Mutating a minibinder against a YdhG-like protein

The target was a YdhG-like domain-containing protein from Lentilactobacillus, possibly a single domain of the full protein. All structures and binding outcomes described here were computed, and none was measured.

Target sequence: MPKKPSVRNFNEYVSISAPGAQPLLIGLRNQILSETESVSETISWSQPFFVLPDKKISTSAYKDHVSLQTSLDLTDSITSQAKAAGYTTGQKRLNIKFDQELPTQIISEIIKQSANP

Starting binder sequence: SSDDEEEFDDFLRDNKDHIRSYIRKYKKAGYTSQQAVDLLFKDISDHGMVPNSKLKEFVIKEFN

This is the structural model for those sequences.
């Protein structure tokens, strides 16, 4: 399998992502930046990271969805809200398919969990 | 879940050269293969991923 090109920043990551992922990635970044005060952006493990004082949030694009990932396991409350709204979750992430809109309230809860652990 | 496993498999595939670079540094520093596994699992988990046994197998194989 051909290797993915290395990326140095968020914009490069978006540019190599599937077209369907691009608006979701941009929207996630905008919401994270608007709802946090002490965040720095970096690339780690070839993925964009948003580094908070105690925790990290990342955004990732996969073949058919985008994920918002955190250092912490998602709470039962967040997981239940996501399932009720038609989104899937993993242990540490919320998944958003390319044909879904950003679930801004659920995303805000995840950001709050990471910013105020 | 199967989604966590599939996504970590993609992560592992996409980052093998990066992981090999860490392994070379750990070997040069005198770490055991199990210590390298523990260090990588912690770093990757702190970055929001769910590492699995395929990472452990890969690290041990690369330490040979």
């Amino acid at each position: 399998m051909p290797k993915k090109p290395s990326v140095r920043n968020f914009n490069e990551y978006v540019s190599i992502s599937a077209p369907g992922a691009q608006p979701l990635l941009i929207g996630l970044r905008n919401q994270i930046l608007s709802e946090t005060e002490s965040v720095s952006e970096t690339i780690s493990w070839s993925q964009p990271f948003f580094v908070l004082p105690d925790k990290k949030i990342s955004t990732s694009a996969y073949k058919d969805h985008v994920s918002l990932q955190t250092s912490l396991d998602l709470t039962d409350s967040i997981t239940s809200q996501a399932k009720a709204a038609g989104y899937t979750t993993g242990q540490k992430r919320l998944n958003i398919k390319f044909d879904q809109e950003l679930p801004t309230q659920i995303i805000s809860e995840i950001i709050k969990q990471s910013a105020n652990p | 879940s199967s989604d966590d496993e599939e996504e970590f498999d993609d992560f592992l595939r996409d980052n093998k050269d990066h992981i090999r670079s860490y392994i070379r540094k750990y070997k040069k520093a005198g770490y055991t293969s199990q210590q390298a596994v523990d260090l990588l699992f912690k770093d990757i988990s702190d970055h929001g991923m769910v590492p699995n046994s395929k990472l452990k197998e890969f690290v041990i194989k690369e330490f040979n």

The starting design, a helical minibinder of 64 residues, met the target mainly with its first two helices. Binder residues Phe11, Asn15, His18, Ile19, Tyr22, Leu40, Ile44 and His47 gathered around Trp45, in a target loop, and His47 also touched the target's Phe49 and Lys56. Along helix 1, the binder's Asp4 and Glu7 formed salt bridges with target Arg93, while Asp14 and Asp17 paired with target Lys4 and Lys3, respectively. Val50, in the loop after helix 2, rested on target Gln91.

A script chose the mutations, all in the binder. Each candidate was built from and compared with the best design so far, called the baseline.

1. Glu7Tyr strengthened predicted binding and became the baseline. The helix 1 glutamate had lain against the target's Tyr62 and Arg93, with a hydrogen bond to His65 and a salt bridge to Arg93. Tyrosine kept the packing and hydrogen-bonded to target Gln69 instead, while binder Asp3 picked up a salt bridge to Arg93. An aromatic ring with a polar tip probably suited this patch, offering a broad face to the tyrosine and arginine while still making a hydrogen bond.

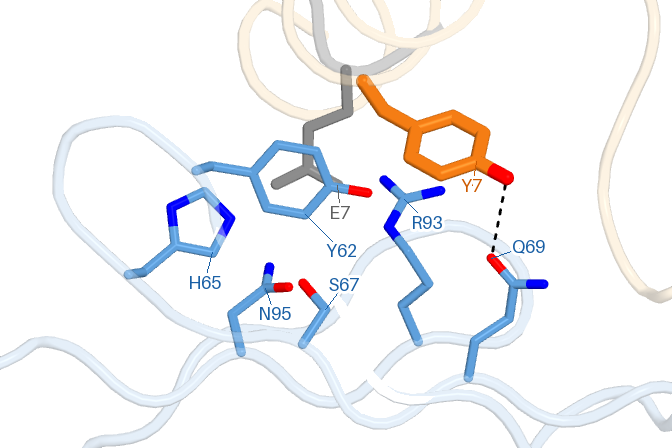
Glu7Tyr among target Tyr62, His65, Gln69 and Arg93, with the old side chain gray, the new one orange and target residues blue. These views use one predicted model apiece and draw its polar contacts as dashes; the text follows the consensus of the predictions, so the two can differ.

2. Tyr7Trp/Asn15Leu/Asp17Gln made predicted binding much weaker, and no reliable bound arrangement emerged. These helix 1 changes removed the hydroxyl at position 7, the amide that had hydrogen-bonded to the target's Trp45 backbone and Ser46, and the charge paired with target Lys3. Any of these losses, or the bulk of tryptophan, could have been responsible.

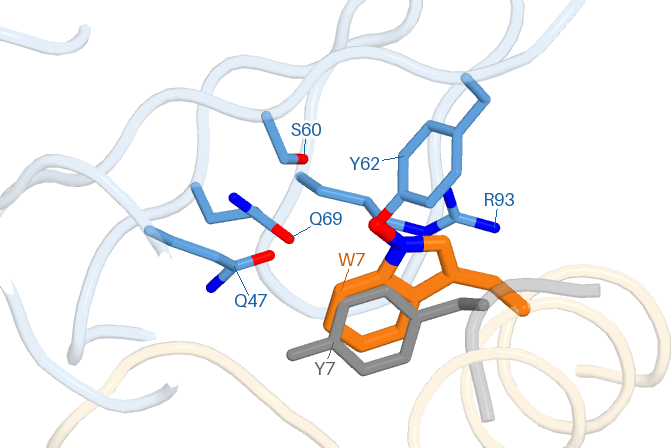
Tyr7Trp beside target Gln47, Tyr62, Gln69 and Arg93.

3. With His18Glu, predicted binding was stronger, and the mutation was carried forward. In the baseline, this helix 1 histidine had only grazed the target's Trp45 and Ser46, whereas glutamate packed against Trp45. Its methylene groups may have fitted the indole better while leaving the charge exposed to water. Binder Ser45 also gained a hydrogen bond to target Lys92, although Asp3 and Asp4 lost their salt bridges to Arg93.

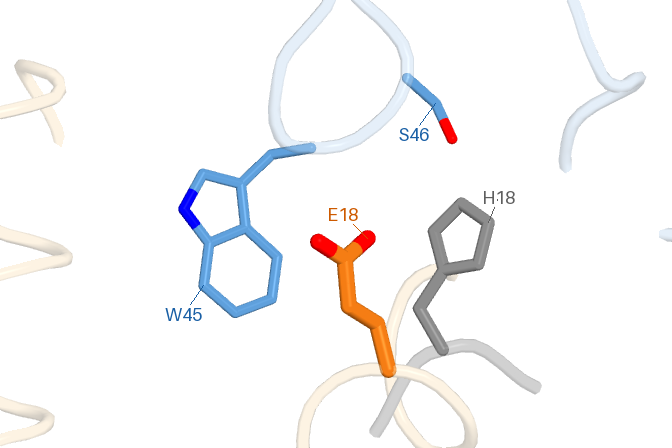
His18Glu next to target Trp45 and Ser46.

4. Val59Ile gave weaker predicted binding and was set aside. Neither side chain at this helix 3 position made lasting contact with the target. Elsewhere, binder Asn15 and Asp43 gained hydrogen bonds while Ser45 and Asp46 lost theirs, shifts that offered no clear explanation.

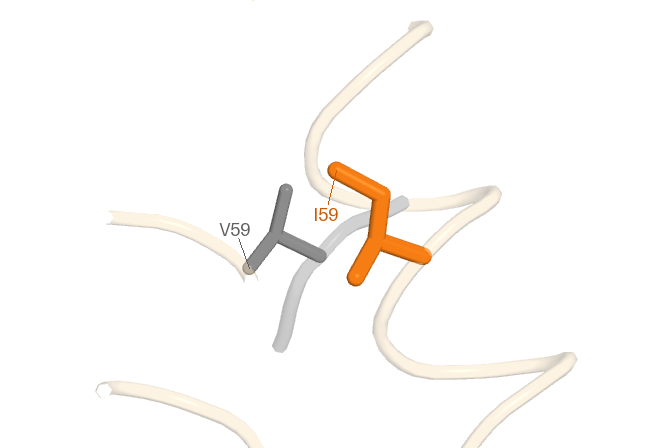
Val59Ile, with no target residue near enough to draw.

5. Predicted binding fell sharply with Phe11Leu/Asp14Leu/His47Arg, which could not be placed on the target with confidence. Phe11 in helix 1 and His47 in helix 2 had both pressed on target Trp45, whereas Asp14 had scarcely reached target Lys4. Losing both rings may have loosened the enclosure around the indole, and arginine would have brought positive charge close to target Lys56.

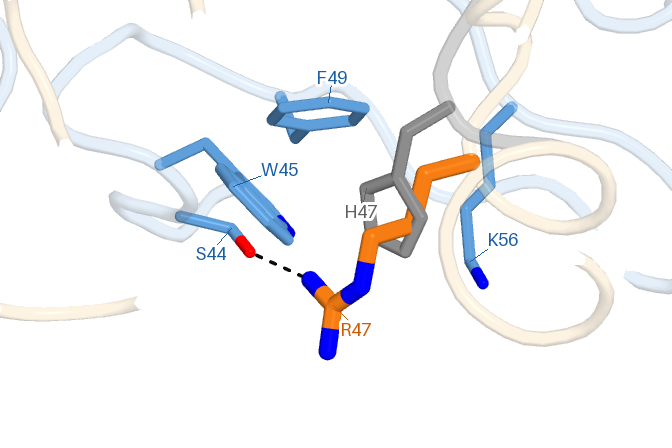
His47Arg near target Trp45, Phe49 and Lys56.

6. Ser2Pro also left predicted binding far weaker. Position 2, at the start of helix 1, had no persistent target contact before or after. Hydrogen bonds from binder Tyr7, Ser45 and the Gly48 backbone disappeared as other contacts formed. Proline restricts the backbone and might have shifted the helix end, but the contacts did not establish a cause.

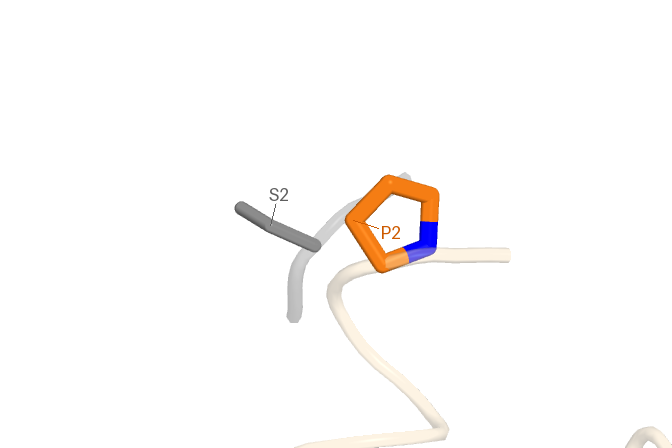
Ser2Pro, with no target residue in drawing range.

7. For Phe11Met/Ile44Lys/His47Glu, predicted binding was weaker. All three new side chains still packed against target Trp45, and Glu47 added a hydrogen bond to it and a salt bridge to target Lys56. Binder Tyr7, however, lost its contacts with target His65 and Asn95. The new charge pair may not have repaid the exchange of two rings and a branched hydrophobic group for more flexible chains.

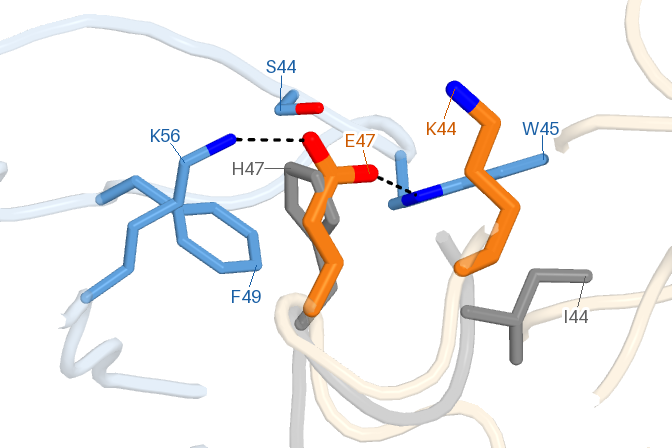
His47Glu and Ile44Lys around target Ser44, Trp45, Phe49 and Lys56.

8. Asp4Pro/Met49Gln weakened predicted binding greatly. In helix 1, Asp4 had rested on the target's Gly90 and Gln91 and hydrogen-bonded to the Gln91 backbone. The loop residue Met49 had brushed target Gln47, Gln69, Lys92 and Arg93. Neither replacement held a contact. Losing the Asp4 anchor was a plausible cause, although a polar group at position 49 could also have contributed.

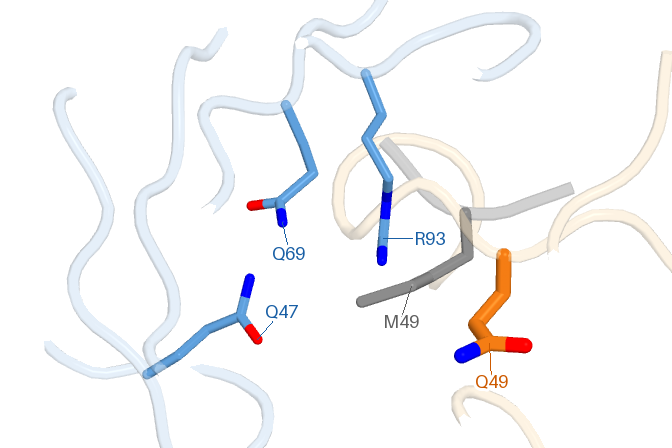
Met49Gln near target Gln47, Gln69 and Arg93.

9. Glu18Met/Val50Ala produced much weaker predicted binding. Methionine still lay against target Trp45, as glutamate had. In the binder loop, valine had covered both Gln91 and Lys92 of the target, but alanine reached only Gln91. The smaller side chain may have left this edge poorly supported, though its effect was not separated from that at position 18.

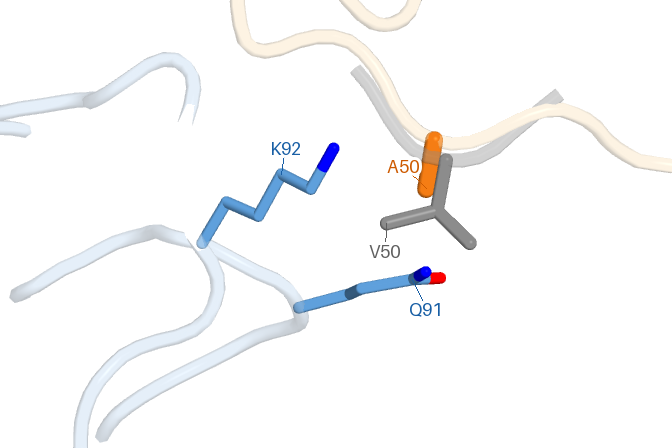
Val50Ala opposite target Gln91 and Lys92.

10. With Asn15Trp/Asp43Trp, predicted binding was far weaker and the model settled on no dependable complex. Asn15 in helix 1 had packed against target Trp45, and Asp43 in helix 2 had touched it lightly. Two added indoles probably crowded the space that the target's own tryptophan needed.

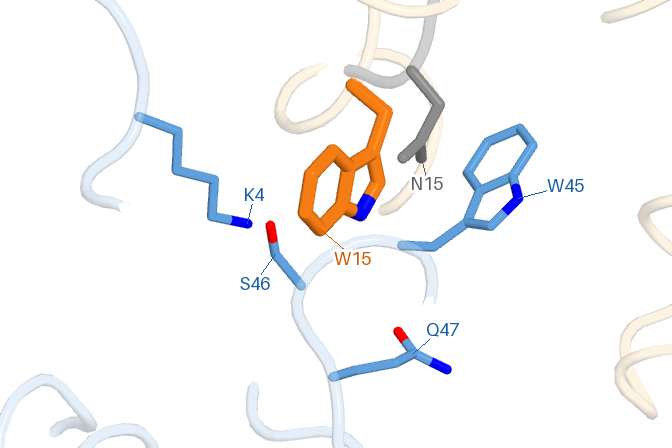
Asn15Trp beside target Lys4, Trp45, Ser46 and Gln47.

11. Glu18Ile/Val50Ala lowered predicted binding steeply. Isoleucine kept the contact with target Trp45, but Ala50 now held neither Gln91 nor Lys92, and binder Tyr7 parted from target His65 and Asn95. Val50Ala was common to this candidate and candidate 9, which cast suspicion on it. Both also replaced Glu18 with a hydrophobic residue, however, so the cause remained open.

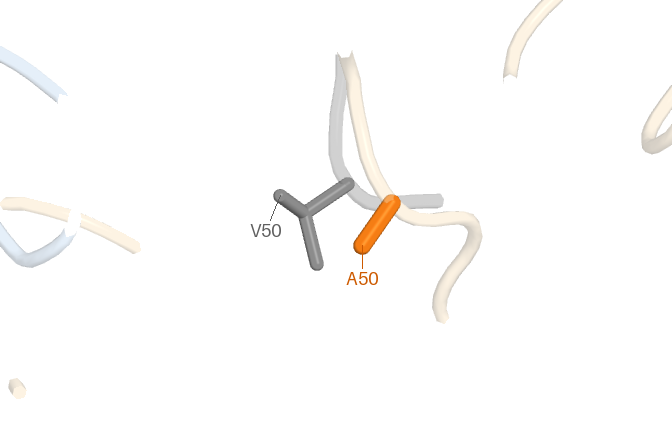
Val50Ala, with the old binder laid onto the new pose and no target residue close enough to draw.

12. Under Tyr7Trp/Ile44Arg, predicted binding was again much weaker, with no trustworthy pose. Tyr7 had packed against the target's Tyr62, His65 and Arg93 and hydrogen-bonded to His65 and Asn95, while Ile44 had lined the space around target Trp45. Tryptophan may have been too large for the first site, and arginine too polar for the second.

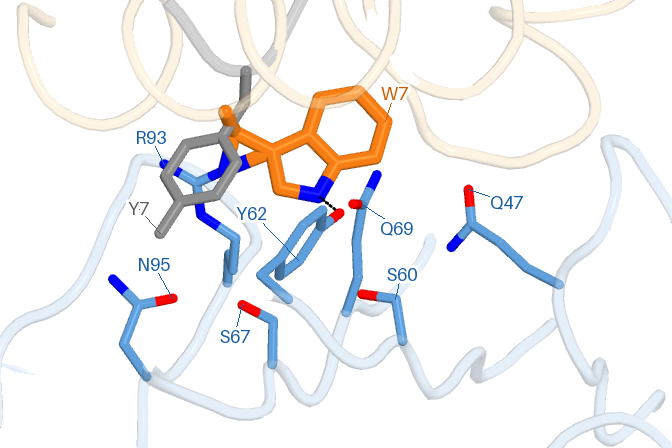
Tyr7Trp among target Tyr62, Gln69, Arg93 and Asn95.

13. Asp10Asn/Thr32Ser/Met49Ile yielded stronger predicted binding and became the new baseline. In helix 1, Asn10 settled against target Tyr62, where aspartate had made no lasting contact. Ile49 packed against target Trp45, replacing the glancing contacts of methionine, and loop position 32 remained out of contact. Binder Asp3 and Asp4 regained their salt bridges to Arg93, while Tyr7 left His65. A neutral amide beside Tyr62 and more hydrophobic cover for the indole were both plausible benefits, but neither was tested alone.

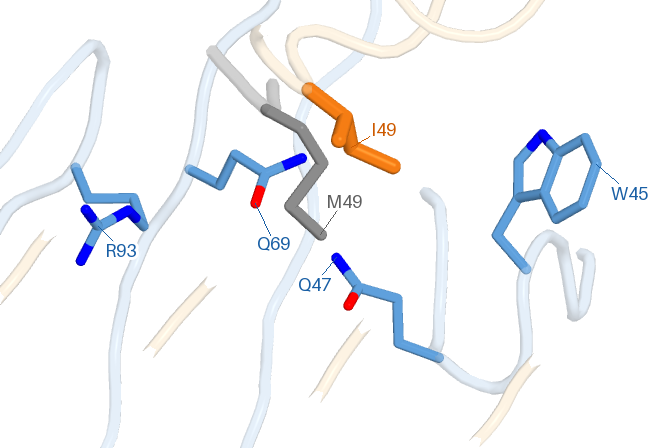
Met49Ile near target Trp45, Gln47, Gln69 and Arg93.

14. Predicted binding grew stronger with Phe8Met/Val59Ile, and both mutations entered the baseline. Neither position, in helices 1 and 3 respectively, held a target contact before or after. Binder Tyr7 gained a hydrogen bond to target Gln47, and Asp43 lost one to Trp45. Altered packing within the binder may have adjusted the interface. Val59Ile alone had been unfavorable in an earlier baseline, so the gain could have come from Met8, the pairing or the changed background.

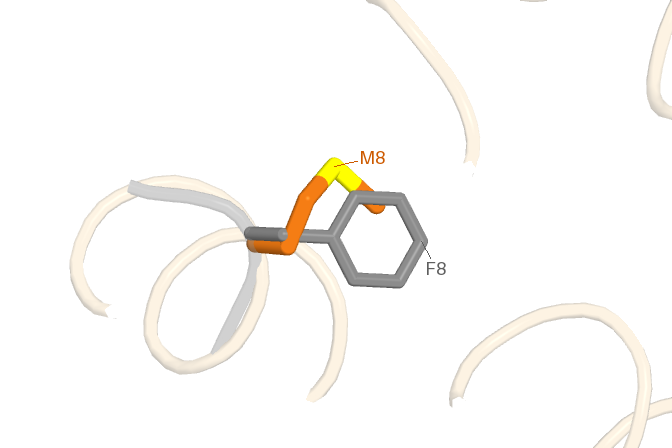
Phe8Met, with no target residue near enough to show.

15. Asp4Leu/Arg13Val made predicted binding much weaker. Asp4 had contacted target Gln91 and formed a salt bridge with Arg93, and leucine did neither. Binder Asp3 also lost its hold on Arg93 and Asn95. Further along helix 1, Val13 touched target Lys3, whereas arginine had touched Met1. Together with candidate 8, this suggested that position 4 needed its carboxylate, though neither candidate isolated it.

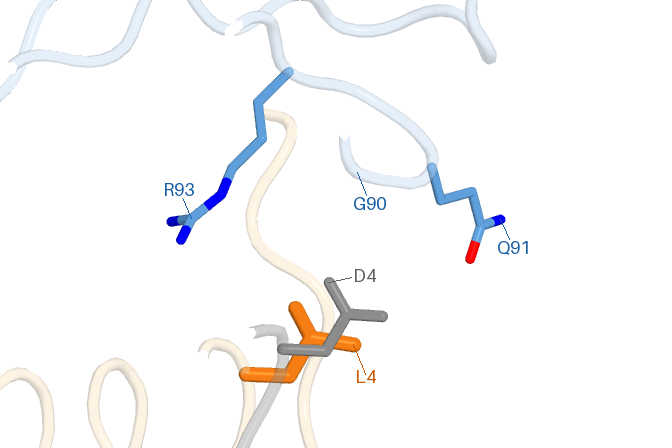
Asp4Leu opposite target Gly90, Gln91 and Arg93.

16. Weaker predicted binding followed Tyr7Gln/Gln34Glu/Asp43Glu. Glutamine kept the contact with target Arg93 but lost tyrosine's packing on Tyr62 and its hydrogen bonds to Gln47 and Gln69. In helix 2, position 34 stayed clear of the target and position 43 still only skimmed Trp45. Loss of the phenol ring was therefore the likeliest explanation.

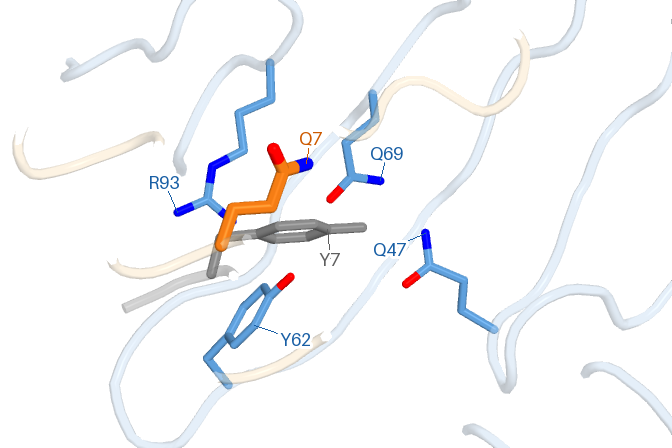
Tyr7Gln among target Gln47, Tyr62, Gln69 and Arg93.

17. Asp14Gln/Asp17Trp/Gly48Tyr left predicted binding far weaker. Gln14 preserved a backbone hydrogen bond to target Ser46, while Trp17 traded the Lys3 salt bridge for packing along target Pro2, Lys3 and Lys4. In the binder loop, Tyr48 pressed on target Lys56 and Ser71 and took over the backbone hydrogen bond to Gln69 from His47, which also lost Lys56. The added bulk may have displaced His47, and removing two acids probably suited the lysine-rich target terminus poorly.

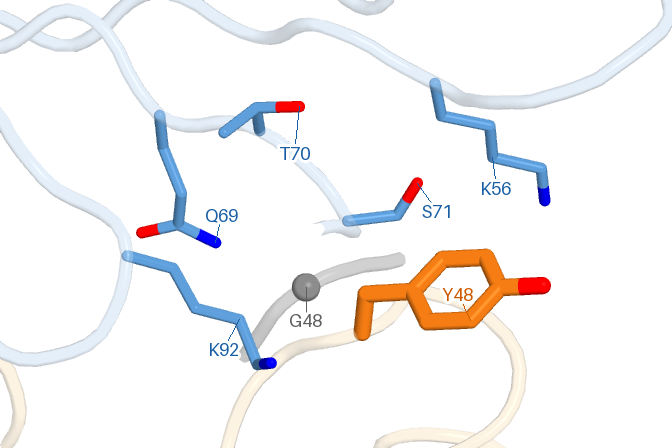
Gly48Tyr near target Lys56, Gln69, Ser71 and Lys92.

18. Phe11Tyr/Tyr22Ile/Val50Asp brought a large drop in predicted binding. Both helix 1 replacements still touched target Trp45. Asp50 formed a salt bridge with target Lys92, but lost valine's contact with Gln91 and came close to the like charge of target Asp73. Repulsion may have outweighed the new pairing, and a poorer fit around the indole could have added to the cost.

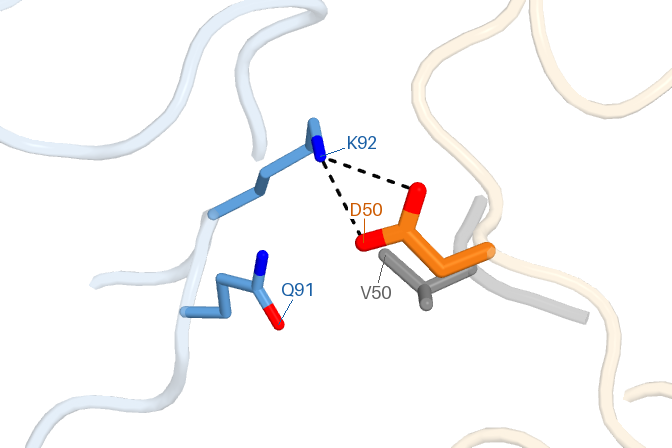
Val50Asp opposite target Gln91 and Lys92.

19. With Tyr7His/Phe11Asn/Arg13Asp, predicted binding was much weaker. His7 still packed against the target's Tyr62 and Arg93, but hydrogen-bonded to His65 instead of Gln47 and Gln69. Asn11 barely reached target Trp45, and Asp13 gave up the contact with Met1. Stripping hydrophobic cover from the indole was a likely contributor, although all three changes altered how helix 1 met the target.

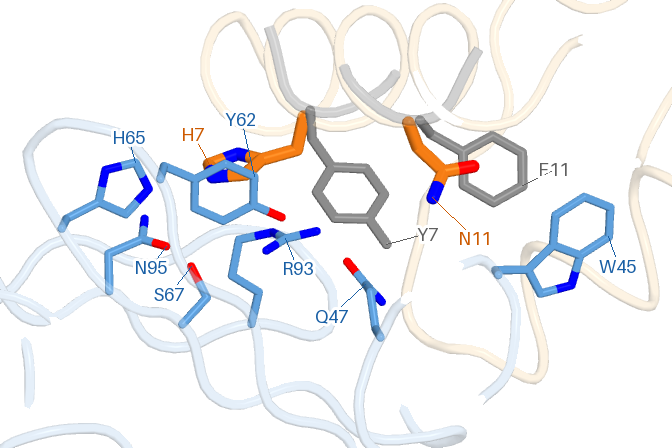
Tyr7His and Phe11Asn near target Trp45, Gln47, Tyr62, His65 and Arg93.

The best design was candidate 14, which carried Glu7Tyr/Phe8Met/Asp10Asn/His18Glu/Thr32Ser/Met49Ile/Val59Ile. Its predicted binding was much stronger than that of the starting design, and its interface was modelled with confidence.

Final binder sequence: SSDDEEYMDNFLRDNKDEIRSYIRKYKKAGYSSQQAVDLLFKDISDHGIVPNSKLKEFIIKEFN

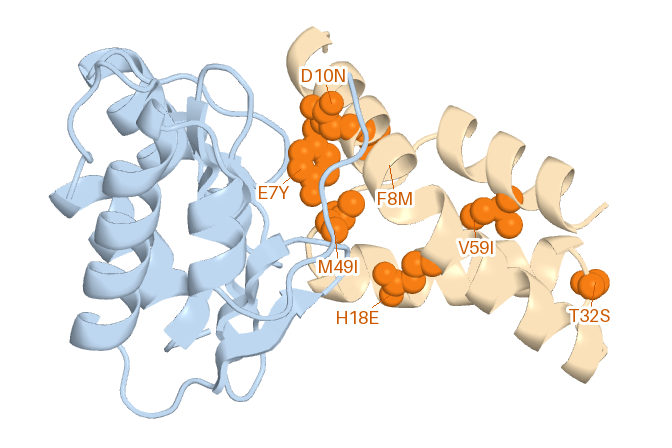
The final complex, with the target pale blue, the binder pale orange and side chains that differ from the start as orange spheres.

The predictions favored a close enclosure for target Trp45. The binder supplied rings at Phe11, Tyr22 and His47, aliphatic groups at Ile19, Leu40, Ile44 and Ile49, and glutamate at position 18. Asn15 added hydrogen bonds to the target's Trp45 backbone and Ser46.

At binder position 7, the predictions preferred tyrosine, whose ring met target Tyr62 and Arg93 and which hydrogen-bonded to Gln47 and Gln69, with Asn10 alongside. They also favored acids facing the target's basic residues: Asp3 and Asp4 toward Arg93, and Asp17 toward Lys3. In the loop after helix 2, the favored design kept a small Gly48 and a hydrophobic Val50 against target Gln91 and Lys92.

The changes to avoid, as far as the predictions showed, were proline near the start of helix 1, loss of the acid at position 4, added bulk at positions 7, 15 or 48, a charge at position 44, and a smaller or acidic residue at position 50. Most of these warnings came from combined mutations and remained inferences. New salt bridges did not ensure stronger predicted binding, and positions away from the interface could still change the outcome.